Mutating an antibody against a PIN domain protein

The target, a PIN domain-containing protein from Cyanophyceae: MKAIFADTFYWIALINSRDTWHLRAIEVSQELSNSPLIISDGIIDELFAYSSKRGDLMRLKVSELYKIFLKDPNIQIIFYTPEIRQKGIDLYEQRPDKGYSLVDCISMVIMKEIGISEVLTNDKHFAQEGFTILFPE

The starting antibody Fv: VH: EVQLVESGGGLIQPGGSLRLSCVVSGFTVSKYAMSWIRQAPGKGLEWVSVIWYSGNTNYADSVKGRFTISRDSSQNTLYLQMNSLRAEDTAVYYCARIYKVPAAWGQGTLVTVSS VL: DIQMTQSPSPLSASVGDRVTITCQASQDIAFFLNWYQQKPGKAPKLLIHDAFDLQAGVPSRFSGSGSGTDFTFTISSLQPEDIATYYCQQAFSSPVTFGGGTKVEIK

Folding the sequences together gives this model.
């Protein structure tokens, strides 16, 4: 199985039962339960930021999910280095006409350096940079 | 108004074949993962098979190579083809959409495998 | 496969009692656990998903708690219509697996 990058979108869809993508994300997570997933520091930080003001249960769900990130052998966390961050900032600057966040830019750099092309997201920004999004519609 | 209606169960001898059908209304069968789950008399629930939205399939080890799950979008129907039936396949078979909230189950159809 | 161990296996209680059923997973499944109710001759009915979240129309006397490997299902005040077998089911990985069931009876 080729590795797949898991964007913040995917994890939010899994934890929030009112998310429009919740049902599809649950199905995808079951189908891909043995596939290698890659996430980064940035994805983890965005996920915790998302839950911070959404109540005790959502905060618990994110905390429990983080424990899975640490324990699951199929999930690899890529920690930012100054070099990866700078490459992300370079991409951010090279696309002044795009609305890419720095987290998206760093995620794309990580994907290129690791040699993975598939990402669990609906974000067209990844498709614009030549990646295959797994929640296209 | 979601309904799943199983049919095709009955009494069959070991080594025989049956095809179970599940007619679905209230949602499109091909837009969700669909499962067969069985329950032997007096026993607990056992997952049998799934067909994913993608069309990929998975099977329990106990039925792999003997059972085939499929669907027909034009008839909104899920199928389970059961070949080389054994006594231990005796159970009520449920058609279910269990990877979604809310879950939906049919009423079940009884398959009895006996000499 | 993830094994689900459910206890107690049978359970007798009086109307109005607090009933507690536990479920243990063979590995960390975070909060991806469902609880089903099955009455004799009927299909299972989902009561609780994601360990905590009651399905629409499910009475508030039912609740779920726990995370990781240890989960609890509670009926705060047992009613006659709650006589059924209760199953936990992990929704963390394929294949989904069920606990052995807890039959709740009125004594």
């Amino acid at each position: 199985m080729k590795a797949i990058f898991a964007d913040t979108f995917y994890w939010i869809a899994l934890i929030n039962s009112r998310d429009t993508w919740h049902l599809r994300a649950i199905e995808v997570s079951q189908e891909l339960s043995n596939s290698p997933l890659i996430i980064s520091d940035g994805i983890i930080d965005e996920l915790f930021a998302y839950s911070s003001k959404r109540g005790d249960l959502m905060r618990l769900k994110v905390s429990e999910l983080y424990k899975i990130f640490l324990k699951d052998p199929n999930i690899q966390i890529i920690f930012y280095t100054p070099e990866i961050r700078q490459k992300g900032i370079d991409l951010y600057e090279q696309r002044p006409d795009k609305g890419y966040s720095l987290v998206d830019c760093i995620s794309m750099v990580i994907m290129k350096e690791i040699g993975i092309s598939e990402v669990l997201t609906n974000d067209k920004h990844f498709a614009q940079e030549g990646f295959t999004i797994l929640f296209p519609e | 108004e979601v309904q799943l209606v199983e049919s095709g169960g009955g009494l069959i001898q070991p080594g025989g074949s049956l095809r179970l059908s599940c007619v679905v209304s209230g949602f499109t069968v091909s837009k969700y993962a669909m499962s067969w789950i069985r329950q032997a008399p007096g026993k607990g629930l056992e997952w049998v098979s799934v067909i994913w939205y993608s069309g990929n399939t998975n099977y329990a080890d106990s039925v792999k190579g003997r059972f085939t799950i499929s669907r027909d979008s034009s008839q909104n129907t899920l199928y389970l083809q059961m070949n080389s039936l054994r006594a231990e396949d005796t159970a009520v078979y449920y058609c279910a959409r269990i990877y979604k909230v809310p879950a939906a189950w049919g009423q079940g159809t009884l398959v009895t495998v006996s000499s | 496969d993830i094994q689900m161990t459910q206890s107690p296996s049978p359970l007798s209680a009086s109307v109005g009692d607090r009933v507690t059923i536990t479920c243990q997973a063979s590995q960390d499944i975070a909060f991806f656990l469902n609880w089903y109710q099955q009455k004799p001759g009927k299909a299972p009915k989902l009561l609780i998903h994601d360990a905590f979240d009651l399905q629409a129309g499910v009475p508030s006397r039912f609740s779920g708690s726990g995370s990781g490997t240890d989960f609890t299902f509670t009926i705060s005040s047992l009613q006659p219509e709650d006589i059924a077998t209760y199953y936990c089911q992990q929704a963390f990985s394929s294949p989904v697996t069920f606990g052995g069931g807890t039959k709740v009876e009125i004594k």

The site is mostly helical. The heavy chain faces target L23, R24, E27, Q30 and E31. The light chain also reaches Q30 and covers target I15, L57, L60, K61, E64, I68 and K71. Numbering runs sequentially along each chain, not by an antibody scheme.

All structures and binding effects here come from computation, not measurement. Each variant is built on the best design so far, called the reference.

Problem: Will light-chain F32Y let the modelled antibody engage the target more strongly?

Solution: No, it is predicted to bind less strongly. In CDR-L1, phenylalanine grazes target L14, I26 and L65. Tyrosine rests against I26 and hydrogen-bonds to the L14 backbone, but light-chain S67 and F92 lose their hydrogen bonds to target E64 and Q30. Accommodating the hydroxyl may cost more than it returns.

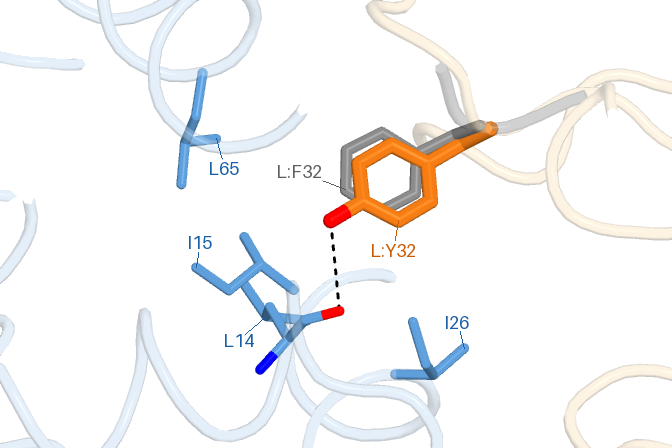
Light-chain F32Y, with the old side chain gray, the new one orange, and target L14, I15, I26 and L65 blue. These views use one predicted model apiece and draw its polar contacts as dashes; the text counts only contacts that most of the models share.

Problem: Is heavy-chain Y32L with light-chain F32H a predicted gain-of-affinity combination?

Solution: No, it greatly reduces predicted affinity. Either CDR-H1 residue only skims target E27. The light-chain histidine no longer reaches target L65, light-chain A30 leaves target E64, and light-chain D53 loses its salt bridge to target K61. A polar ring may suit these hydrophobic neighbors poorly, but neither mutation is tested alone.

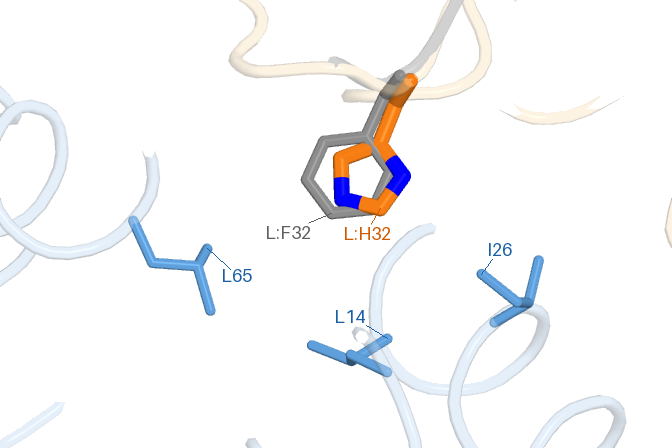
Light-chain F32H beside target L14, I26 and L65.

Problem: How is the heavy-chain W52R variant expected to bind compared with the reference?

Solution: Far more weakly, by prediction. This CDR-H2 tryptophan lies across target E27, Q30 and E31, whereas the variant cannot be placed reliably. Although arginine complements the glutamates in charge, the broad ring probably matters more.

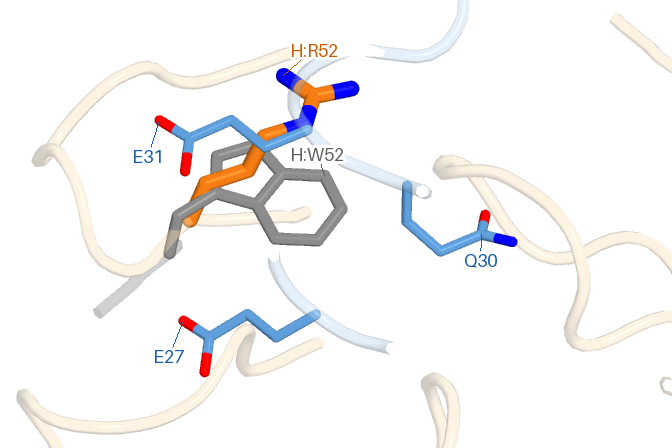
Heavy-chain W52R, laid onto the reference pose, with target E27, Q30 and E31.

Problem: Does light-chain F52G leave predicted affinity intact?

Solution: No, predicted affinity drops. The CDR-L2 phenylalanine covers target L57 and L60, while glycine makes no lasting contact. Losing that hydrophobic packing is the likely cost.

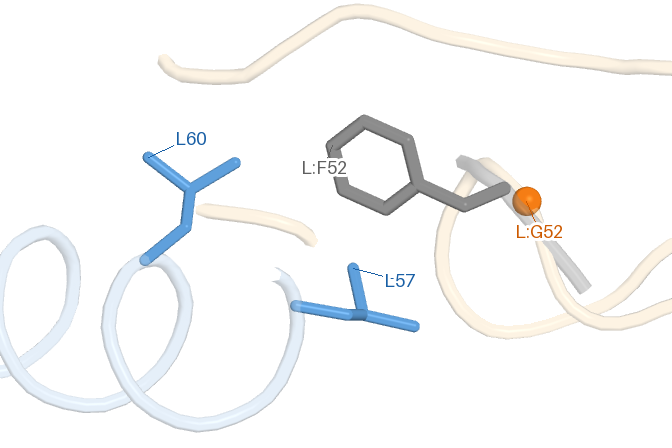
Light-chain F52G beside target L57 and L60.

Problem: Does the light-chain F52T variant bind more tightly than the reference in the model?

Solution: No, it is predicted to bind less tightly. Threonine merely brushes target L57 and seems too short to replace the ring. The salt bridge from light-chain D53 to target K61 also goes, as does the backbone hydrogen bond from heavy-chain Y53 to target E27.

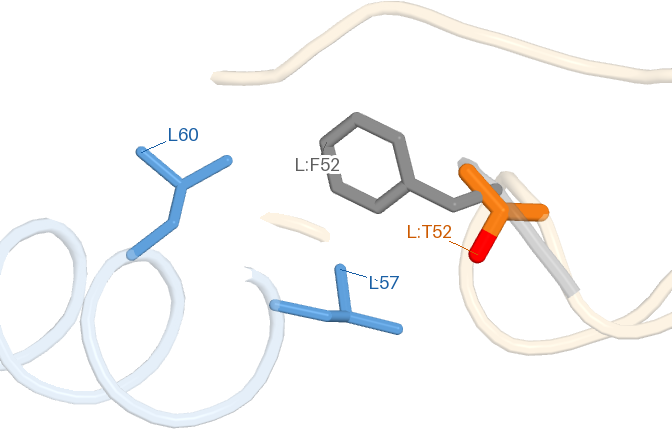
Light-chain F52T beside target L57 and L60.

Problem: Will heavy-chain Y53R strengthen predicted engagement of the target?

Solution: Yes, predicted binding is stronger, and this variant becomes the reference. The CDR-H2 tyrosine leans on target R24 and hydrogen-bonds through its backbone to E27. Arginine lies against both, and light-chain D50 gains a hydrogen bond to target H22. These contacts may outweigh placing a positive charge near R24.

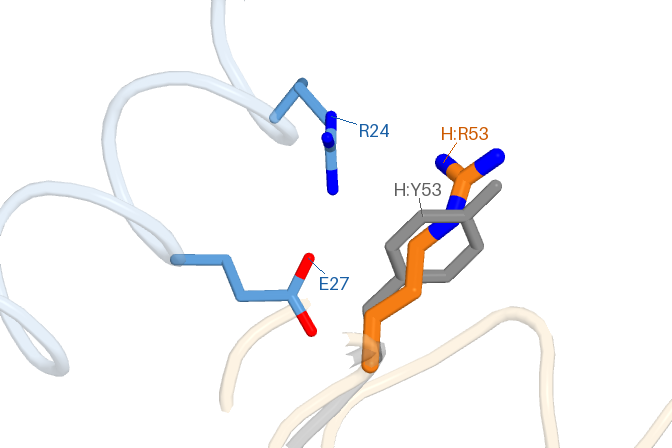
Heavy-chain Y53R beside target R24 and E27.

Problem: Do light-chain F31S and F52Y together bring a computed gain in affinity?

Solution: No, computed affinity falls sharply. F31 in CDR-L1 presses against target I15 and K61, while serine hardly reaches K61. Tyrosine keeps the contact with target L57. Light-chain D53 trades its salt bridge to target K61 for a hydrogen bond to S17, and light-chain A30 and F32 lose packing. Removing the F31 ring is a plausible cause, though the effects cannot be separated.

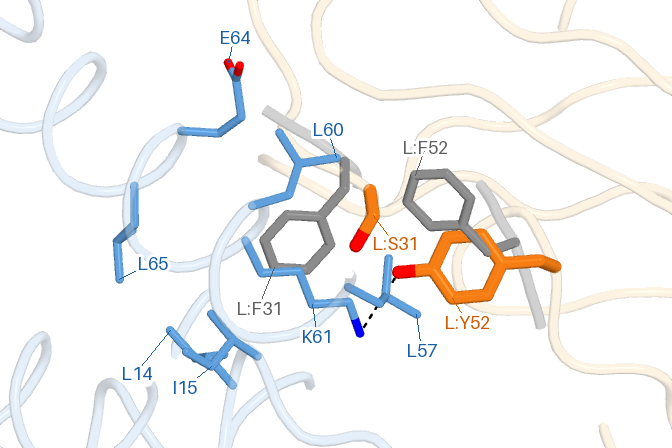
Light-chain F31S and F52Y among target residues including I15, L57 and K61.

Problem: How does modelled binding of the light-chain A30N variant compare with the reference?

Solution: It is predicted to be far weaker. This CDR-L1 alanine fits against target E64 and I68. Asparagine may be too large or polar for the space, but the variant has no dependable pose to confirm that.

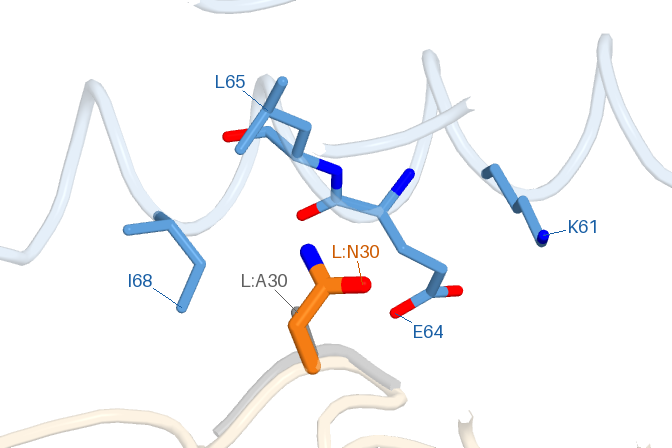
Light-chain A30N beside target K61, E64, L65 and I68.

Problem: Is predicted affinity preserved with light-chain F52M?

Solution: No, predicted affinity drops. Methionine meets target L57 as phenylalanine does, but light-chain A30 and F32 lose their packing against target E64 and L65. A rigid ring may support the neighboring loop's fit better than a flexible chain.

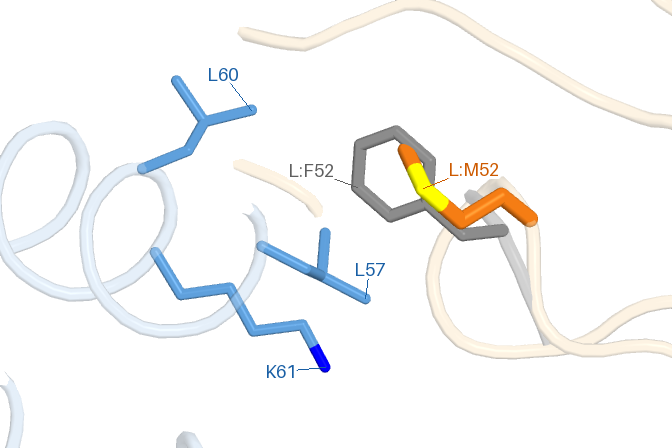
Light-chain F52M beside target L57, L60 and K61.

Problem: Is the variant with light-chain F31Q and D50L expected to bind more tightly than the reference?

Solution: No, expected binding is far weaker. The mutations remove the ring against target I15 and K61 and the CDR-L2 aspartate that hydrogen-bonds to target H22. No trustworthy pose emerges, and either loss could be responsible.

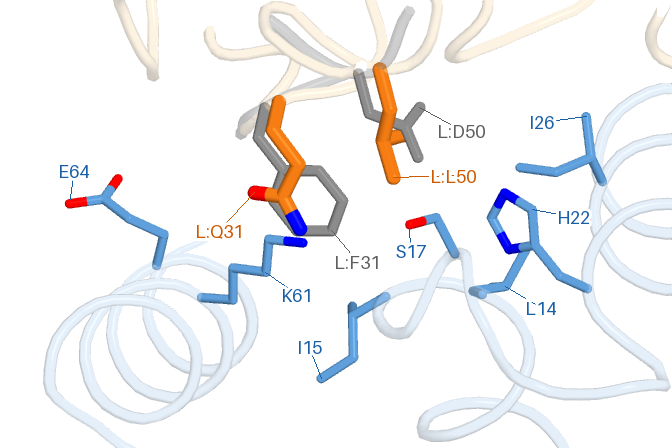
Light-chain F31Q and D50L among target residues including I15, H22 and K61.

Problem: Will heavy-chain K100G let the modelled antibody hold the target more strongly?

Solution: Yes, predicted binding strengthens, and the mutation joins Y53R in the reference. The CDR-H3 lysine only grazes target L23, and glycine lightly touches L23 and I26. These contacts explain little, though shedding a long, charged side chain near hydrophobic residues may help.

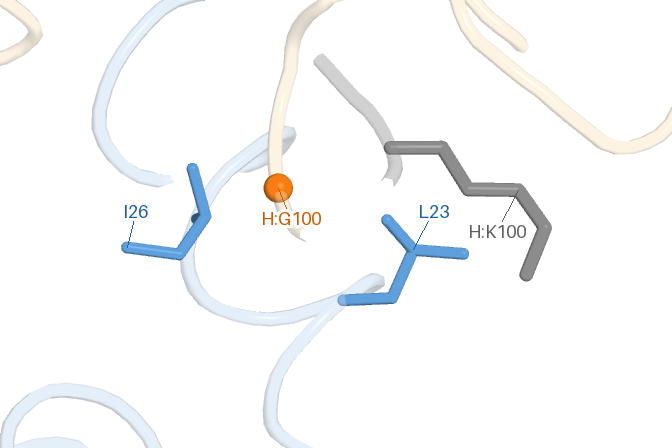
Heavy-chain K100G beside target L23 and I26.

Problem: Is light-chain F92N a predicted gain-of-affinity mutation?

Solution: No, it reduces predicted affinity. The CDR-L3 phenylalanine sits against target I68 while its backbone hydrogen-bonds to Q30. Asparagine keeps neither interaction and just skims target Q30 and S33, suggesting that the ring helps position the backbone.

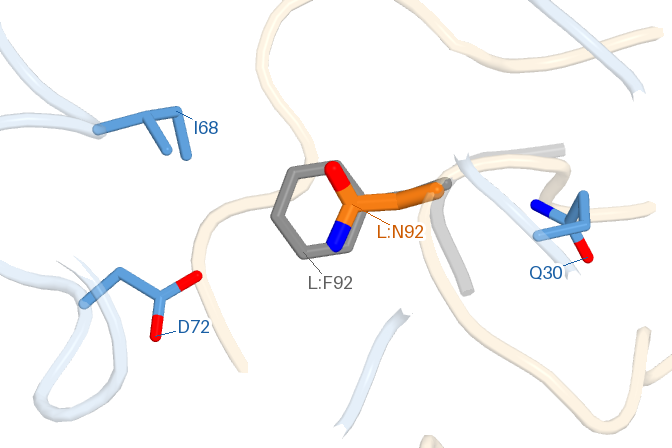
Light-chain F92N beside target Q30, I68 and D72.

Problem: How is the variant with heavy-chain N58K and P102E predicted to bind relative to the reference?

Solution: It binds more tightly in the model, and both mutations are carried forward. Neither position, in CDR-H2 and CDR-H3 respectively, contacts the target consistently before or after. However, heavy-chain Y99 gains packing against target I26, and light-chain D50 and F52 against target K61. The benefit appears indirect and cannot be assigned to either mutation.

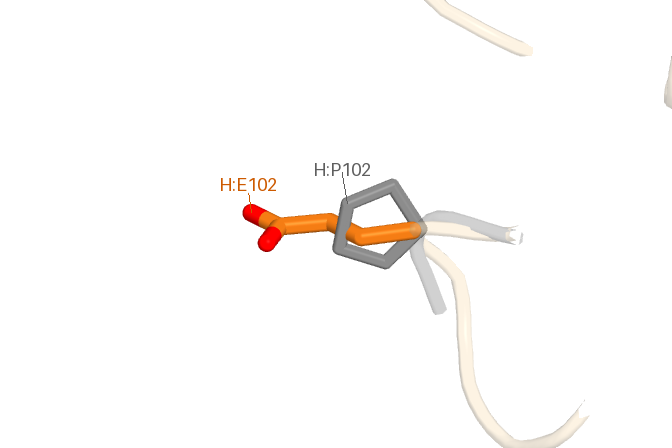
Heavy-chain P102E, with no target residue near enough to draw.

Problem: Does the heavy-chain reversion R53Y leave computed affinity intact?

Solution: Yes, computed affinity is about the same, and the reference keeps arginine. Tyrosine also rests on target R24 and removes the like-charge pairing, while heavy-chain W52 loses packing against target E27. Arginine's earlier advantage may depend on the surrounding sequence.

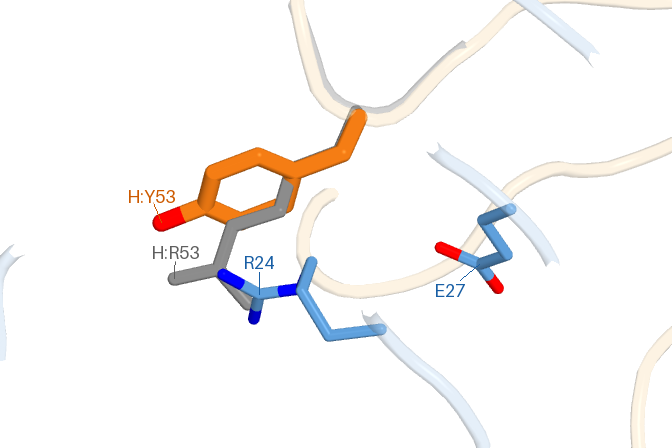
Heavy-chain R53Y beside target R24 and E27.

Problem: Does the modelled variant with heavy-chain A33W and W52Q bind more tightly than the reference?

Solution: No, it is predicted to bind far less tightly. In CDR-H1, A33 touches target E27 and hydrogen-bonds to it through the backbone. The new tryptophan takes over W52's contacts with target E27, Q30 and E31, while glutamine scarcely reaches E31. Heavy-chain R53 gains a salt bridge to E27, but heavy-chain S54 and N56 lose their hydrogen bonds to E31, and heavy-chain Y99 leaves target I26. Relocating the ring apparently disturbs the interactions around it.

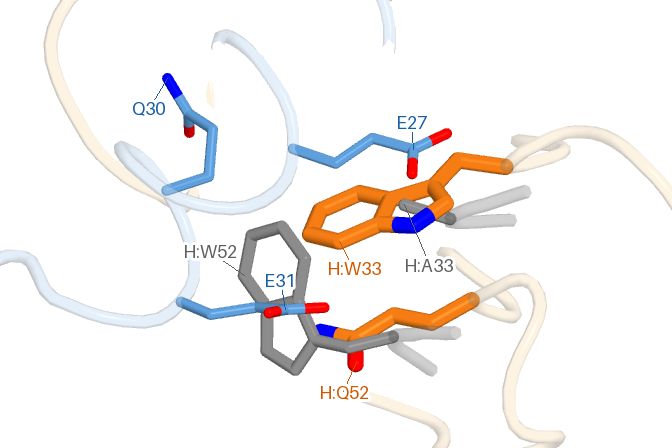
Heavy-chain A33W and W52Q beside target E27, Q30 and E31.

The best design carries heavy-chain Y53R, N58K, K100G and P102E. Its interface is modelled with confidence, and it is predicted to bind far better than the start.

Its sequence: VH: EVQLVESGGGLIQPGGSLRLSCVVSGFTVSKYAMSWIRQAPGKGLEWVSVIWRSGNTKYADSVKGRFTISRDSSQNTLYLQMNSLRAEDTAVYYCARIYGVEAAWGQGTLVTVSS VL: DIQMTQSPSPLSASVGDRVTITCQASQDIAFFLNWYQQKPGKAPKLLIHDAFDLQAGVPSRFSGSGSGTDFTFTISSLQPEDIATYYCQQAFSSPVTFGGGTKVEIK

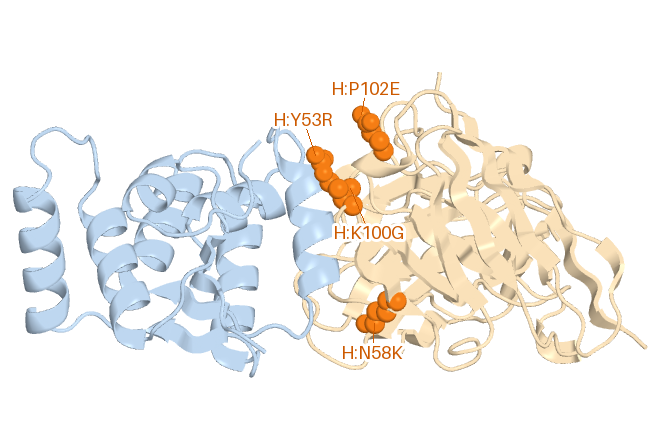
The final complex, with the target pale blue, the antibody pale orange, and side chains that differ from the start as orange spheres.

The predictions favor a broad aromatic residue at heavy-chain 52 over target E27, Q30 and E31, flanked by small heavy-chain A33 and by S54 and N56 hydrogen-bonding to E31. Heavy-chain Y99 and the CDR-L3 backbone also hold target Q30. On the light chain, they favor phenylalanines at 31, 32, 52 and 92 near the target's leucines and isoleucines, a small residue at 30, and retention of the aspartates that pair with target K61 and K71.

The room for change appears to lie in the heavy chain, away from these main contacts: glycine at 100, lysine at 58 together with glutamate at 102, and either arginine or tyrosine at 53 once those are present. The predictions argue against swapping the light-chain rings for small, polar or flexible side chains, enlarging light-chain A30, or replacing the heavy-chain tryptophan, even with a complementary charge.